Q: The target is a DUF7683 domain-containing protein: MKIIRVLEVWEKGMEGGFVGTLPLSNELPLDFLYSLFAAEQDKPDPEMKLSYLLDEARLEALQPFVEQAVDFSQFDYILSAHGVPDYE
The starting binder is a nanobody, numbered sequentially along its chain: ELQLVESGGGLVQAGGSLTVSCAASGFTISRYYMGWSRQAPGKERELVAGITPLGFTWYADTVKGRFTISRDNAKNTLYLQMNSLKPEDTAMYYCARLAFSRRSARLEPAYWGQGTQVTVSG

Co-folded model of the target and the binder:
């Protein structure tokens, strides 16, 4: 099972709706990602399979792994993951 | 203006099946995280199933393998198919629109309906 990671793009605020996704590079290291969310690991998520609302600092840390420009002033972003079958 | 209206609850025998529905108005359900919570008498409310805007689903361990969340985006309606029902599943079932809590960064119900009662006998 292969894990695909994306940034979900949302309209700002609690009433904002889902807009679309931006792909994250396969080169994003898991241990870097886990350390970026260390404060949220009271219930550990070692494979980073849960969804995480991003603050500005974390979004900036992830920008190198996103080809598209991000804009925290216009959107909110959620780190998301889902499994897809491995194909040979 | 935002409304969530649950229906389809009732009395069912243990081992039976039931589908509950949630008609949403005032917003488009496919643009939000949606879910089902339940509350049994004397118990805290429990989030049992959820669905993302992209259609991925998750379930509480207590219902995994028996319950299926789904939606019909054309009807703006959320469903919960409940199979192999147990007396422990007896609860008021609430449709919910979920949002991340700013404090905990966890998905929590932000809006919910009045609920539909599911009673499992035997």
């Amino acid at each position: 099972m292969k894990i695909i990671r994306v940034l979900e793009v949302w309209e700002k605020g609690m009433e904002g709706g889902f807009v679309g996704t931006l792909p994250l590079s396969n080169e994003l290291p898991l241990d870097f990602l886990y350390s970026l969310f260390a404060a949220e690991q009271d219930k550990p998520d070692p494979e980073m399979k849960l969804s995480y609302l991003l603050d500005e600092a974390r979004l900036e840390a992830l920008q190198p792994f996103v080809e598209q420009a991000v804009d925290f002033s216009q959107f909110d972003y959620i780190l998301s993951a889902h499994g897809v079958p491995d194909y040979e | 203006e935002l409304q969530l209206v649950e229906s389809g609850g009732g009395l069912v025998q243990a081992g039976g099946s039931l589908t509950v529905s949630c008609a949403a108005s005032g917003f488009t359900i496919s643009r939000y995280y949606m879910g089902w919570s339940r509350q049994a008498p004397g118990k805290e409310r429990e989030l049992v199933a959820g669905i993302t805007p992209l259609g991925f689903t998750w379930y509480a361990d207590t219902v995994k393998g028996r319950f299926t969340i789904s939606r019909d985006n054309a009807k703006n309606t959320l469903y919960l198919q409940m199979n192999s029902l147990k007396p422990e599943d007896t609860a008021m079932y609430y449709c919910a629109r979920l949002a991340f809590s700013r404090r905990s960064a966890r998905l929590e119900p932000a809006y919910w309906g009045q609920g539909t009662q599911v009673t499992v006998s035997g």

A: Every structure and outcome here is a computed prediction rather than a laboratory measurement.

Q: If R97K+Y111G were the only difference from the starting nanobody, would binding remain the same?

A: No, it is predicted to decrease sharply. Both CDR3 residues originally hold the target's E15, R97 through a salt bridge and Y111 through a hydrogen bond and packing. Lysine keeps the charge, but glycine has no side chain, and the candidate cannot be placed reliably on the target. Neither mutation can be blamed separately.

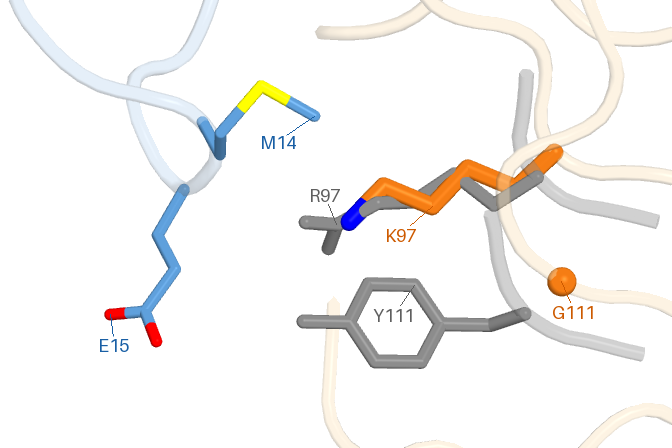
R97K+Y111G near the target's M14 and E15, with old side chains gray, new ones orange and target residues blue. Each close-up shows one of several predicted models, with close polar atoms joined by dashes; the text follows the consensus of the predictions, so the two can differ.

Q: Does Y33L+Y111T compromise binding relative to the starting design?

A: Yes, it severely compromises predicted binding. Y33 in CDR1 hydrogen-bonds to the target's E8 and rests against E8 and W10, while the binder's Y111 engages the target's E15. No dependable bound structure emerges, perhaps because leucine cannot donate that hydrogen bond and threonine lacks tyrosine's reach.

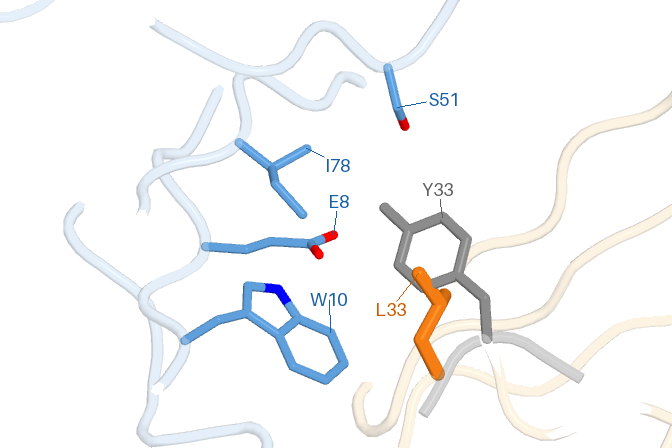
Y33L beside the target's E8, W10, S51 and I78.

Q: Does Y32D+F56D sacrifice binding strength?

A: Yes, predicted strength is sacrificed. Y32 in CDR1 lies over the target's G16 and G17 and hydrogen-bonds to the E15 backbone, while F56 in CDR2 leans on the target's H82. Where this candidate would sit is uncertain. Short, negative aspartates plausibly make poor substitutes for rings on a site rich in acidic residues.

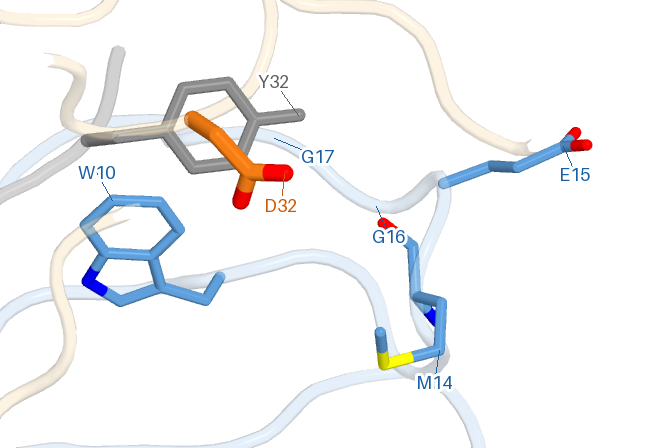
Y32D with the target's E15, G16 and G17.

Q: True or false: T52S makes the nanobody a weaker binder.

A: False; its predicted binding barely shifts. Serine keeps the hydroxyl and drops a methyl group, and neither residue at this CDR2 position consistently touches the target. The starting nanobody remains the working design.

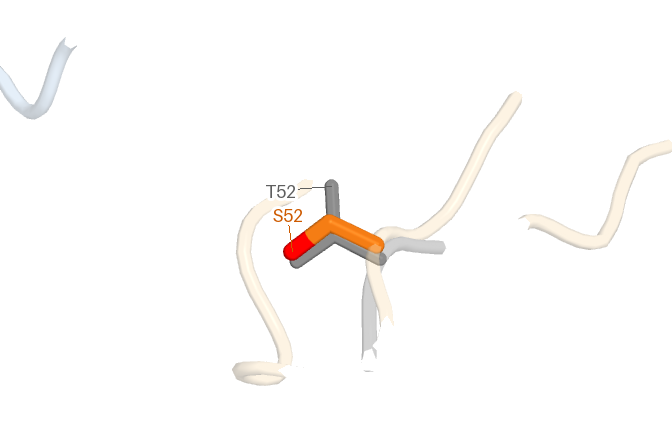
T52S, with no target residue near enough to draw.

Q: What's A110H likely to do to binding?

A: Likely enhance it, according to the prediction. Alanine at this CDR3 position makes no lasting contact, whereas the larger histidine reaches the target's M14, whose flexible, nonpolar side chain suits a ring. Elsewhere, the binder's R106 gains a salt bridge with the target's D42. Both contacts may contribute, and A110H enters the working design.

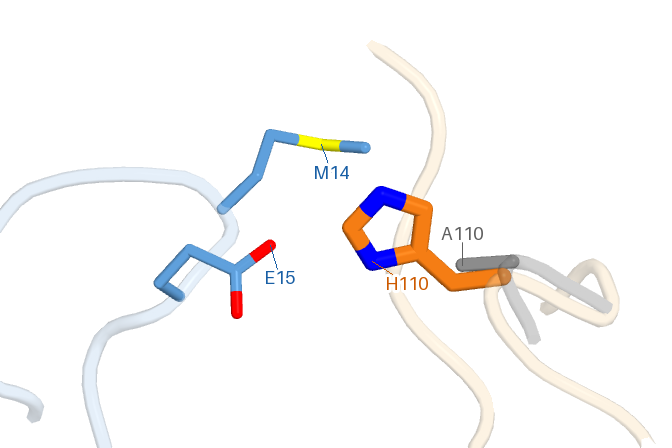
A110H next to the target's M14 and E15.

Q: If T52S+F56V were the only difference from the working design, would binding remain the same?

A: No, it is predicted to increase. In CDR2, position 52 still has no regular partner, and valine sits against the target's H82 as phenylalanine did, so the contacts don't explain the gain. The earlier neutral result for T52S points toward F56V, though that was in a different background. Both mutations carry forward.

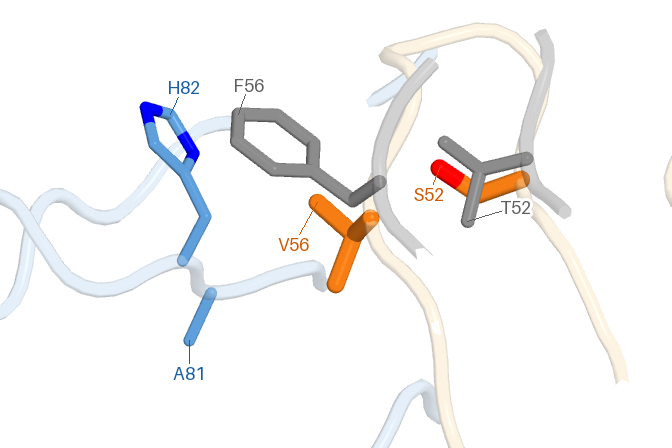
T52S+F56V with the target's A81 and H82.

Q: Does A99H compromise binding relative to the working design?

A: No, the two are about matched in the prediction. A99 in CDR3 only grazes the target's M14. Histidine makes fuller contact, and the binder's R102 now meets the target's L53, yet the extra packing brings no clear benefit. Alanine stays.

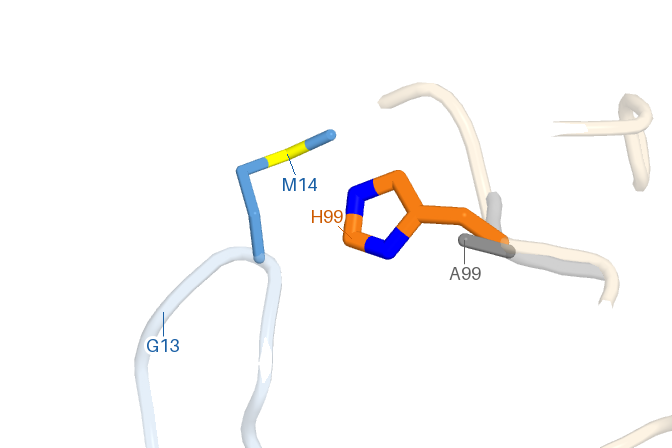
A99H near the target's G13 and M14.

Q: Does Y33K+F100V sacrifice binding strength?

A: Yes, a great deal of predicted strength is lost. In the working design, Y33 hydrogen-bonds to the target's E8 and S51 and presses against E8 and W10. Lysine forms a salt bridge with E8 and still reaches S51 and W10. In CDR3, F100 covers the target's S51, L53 and I78, while valine misses L53, which the binder's R102 picks up. The broad aromatic surfaces may matter more than the new charge pair, but their shares can't be separated.

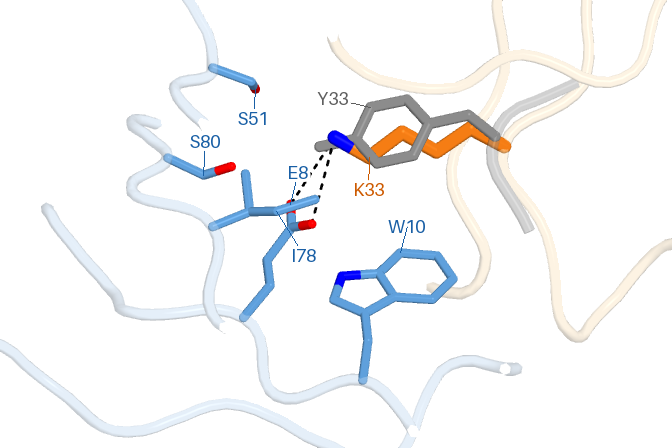
Y33K among the target's E8, W10, S51, I78 and S80.

Q: True or false: R31N makes the nanobody a weaker binder.

A: True, it is predicted to become much weaker. R31 in CDR1 forms a salt bridge with the target's E11, lies along G17 and hydrogen-bonds to the F18 backbone through both its side chain and its main chain. Asparagine retains only the main-chain bond, suggesting that this spot needs arginine's length, its positive charge or both.

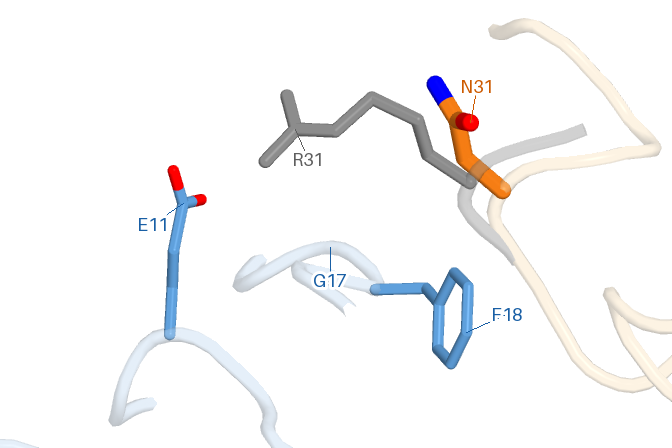
R31N beside the target's E11, G17 and F18.

Q: What's R102Y+A105G likely to do to binding?

A: It is expected to enhance it. Neither original CDR3 residue holds a stable contact. Y102 nestles against the target's G13, M14, L53 and D76, hydrogen-bonding to D76 and the G13 backbone, while the binder's G105 stays unengaged. Tyrosine's ring and hydroxyl seem well matched to this partly polar patch, although glycine could also help by letting the loop bend. Both join the working design.

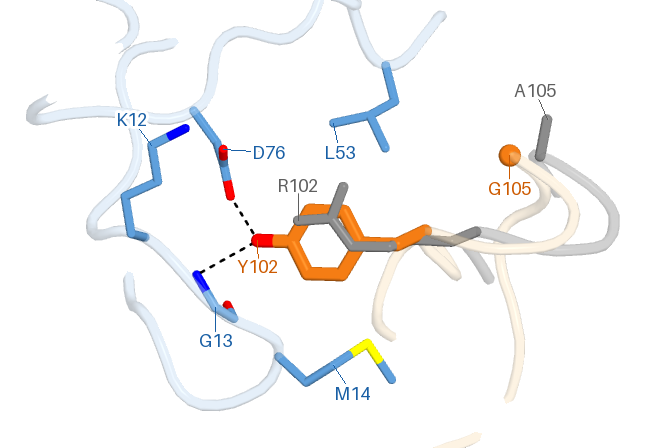
R102Y+A105G with the target's G13, M14, L53 and D76.

Q: If H110A were the only difference from the working design, would binding remain the same?

A: No, computed binding would decrease. Returning to alanine removes this position's packing against the target's M14. That mirrors the earlier gain and suggests that a larger side chain here is still useful, even with the binder's Y102 also touching that methionine. H110 is kept.

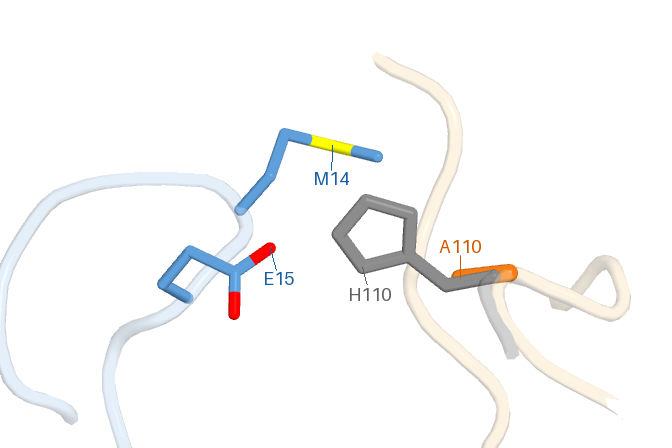
H110A near the target's M14 and E15.

Q: Does P53N+R106G compromise binding relative to the working design?

A: Yes, predicted binding suffers badly. P53 in CDR2 fits against the target's aromatic W10 and F18, and R106 in CDR3 pairs with the target's D42. The candidate has no trustworthy placement. A polar asparagine on that nonpolar patch, the missing salt bridge or floppier loops could each be responsible.

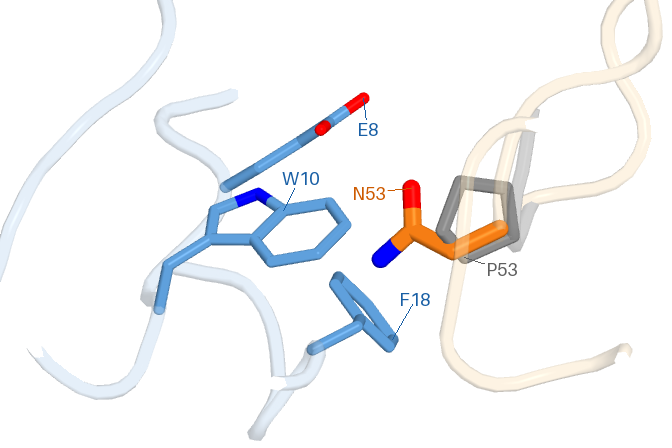
P53N, laid onto the earlier design's pose, with the target's E8, W10 and F18.

Q: Does A99G+F100S sacrifice binding strength?

A: Yes, predicted strength falls steeply. The binder's A99 now rests on the target's M14, and neighboring F100 spans the target's S51, L53 and I78. Glycine and serine strip nonpolar surface from this stretch of CDR3, a likely cause, though the bound arrangement is too uncertain to describe new contacts.

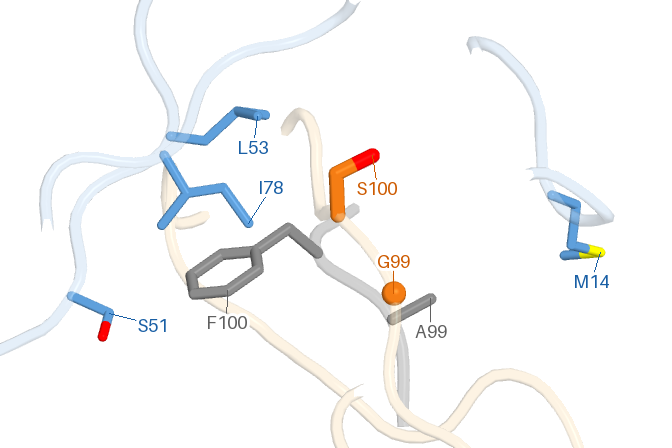
A99G+F100S alongside the target's M14, S51, L53 and I78.

Q: True or false: Y33R+H110Q makes the nanobody a weaker binder.

A: True, it becomes far weaker in the prediction. R33 makes a salt bridge with the target's E8 and keeps the hydrogen bond to S51, but loses tyrosine's packing against E8 and W10. Q110 trades packing against the target's M14 for a hydrogen bond to its backbone. The binder's A99 and Y102 also let go of M14, and Y102 leaves the target's G13. The new polar contacts apparently cannot make up for so much lost packing.

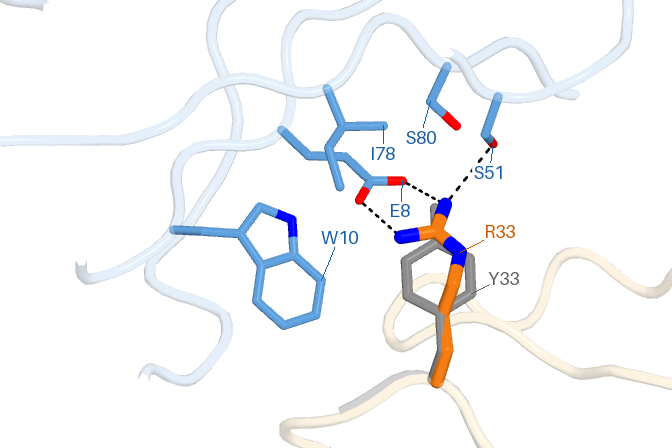
Y33R among the target's E8, W10, S51, I78 and S80.

Q: What's V56F+H110L likely to do to binding?

A: Likely nothing, as predicted binding is about level. F56 still meets the target's H82, and L110 takes over the contact with the target's M14, as suits a nonpolar side chain. Hydrogen bonds from the binder's Y32 to the target's E15 backbone and from Y33 to the target's S51 disappear. The mutations could both be harmless or could offset each other, and neither is adopted.

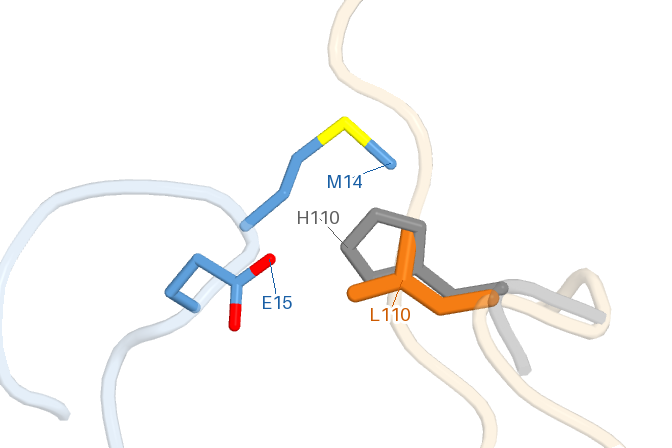
H110L next to the target's M14 and E15.

Q: If Y102R+H110A were the only difference from the working design, would binding remain the same?

A: No, it is expected to decrease. R102 touches the target's L53 and forms a salt bridge with D76, but gives up tyrosine's contacts with G13 and M14. Binder positions 99 and 110 lose their hold on M14 too. Because H110A is already harmful alone, the cost of Y102R itself is unclear. The working design is unchanged.

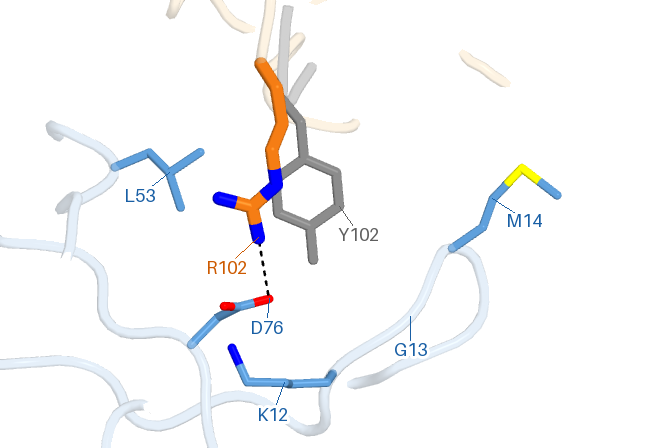
Y102R with the target's G13, M14, L53 and D76.

Q: Which design comes out best overall?

A: The nanobody carrying T52S+F56V+R102Y+A105G+A110H, which has a confidently modelled interface and is predicted to bind far better than the starting one. Its sequence is: ELQLVESGGGLVQAGGSLTVSCAASGFTISRYYMGWSRQAPGKERELVAGISPLGVTWYADTVKGRFTISRDNAKNTLYLQMNSLKPEDTAMYYCARLAFSYRSGRLEPHYWGQGTQVTVSG

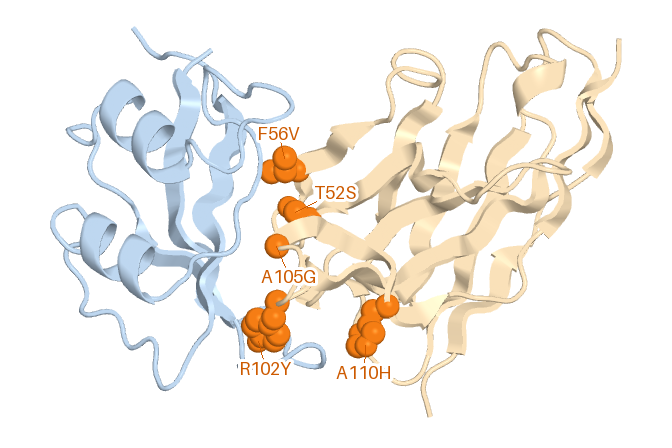
The whole final complex, with the target pale blue, the binder pale orange and side chains that differ from the start as orange spheres.

Q: What does this target want from a binder?

A: The predictions favor a firm grip on the target's loop from E11 to F18. The binder's R31 supplies a long, positive side chain for the target's E11, Y32 covers the loop's G16 and G17, and R97 and Y111 offer charge and a hydrogen-bonding ring to its E15. The target's M14 appears to reward packing from binder positions 99, 102 and 110. Alanine suffices at 99, tyrosine fits at 102 in company with G105, and 110 prefers histidine, or possibly leucine, to alanine.

Beyond that loop, they favor the binder's aromatic Y33 against the target's E8 and W10, F100 against its L53 and I78, and nonpolar P53 and L54 around its F18. Binder position 56 accepts valine or phenylalanine, while R106 and the framework's D61 pair with the target's D42 and K43, respectively.

They disfavor shortening R31 to asparagine, uncovering the target's M14, and replacing the interface tyrosines or F100 with small or charged residues, even when a new salt bridge appears. The evidence is most direct for binder positions 31 and 110, since the other losses come from paired mutations.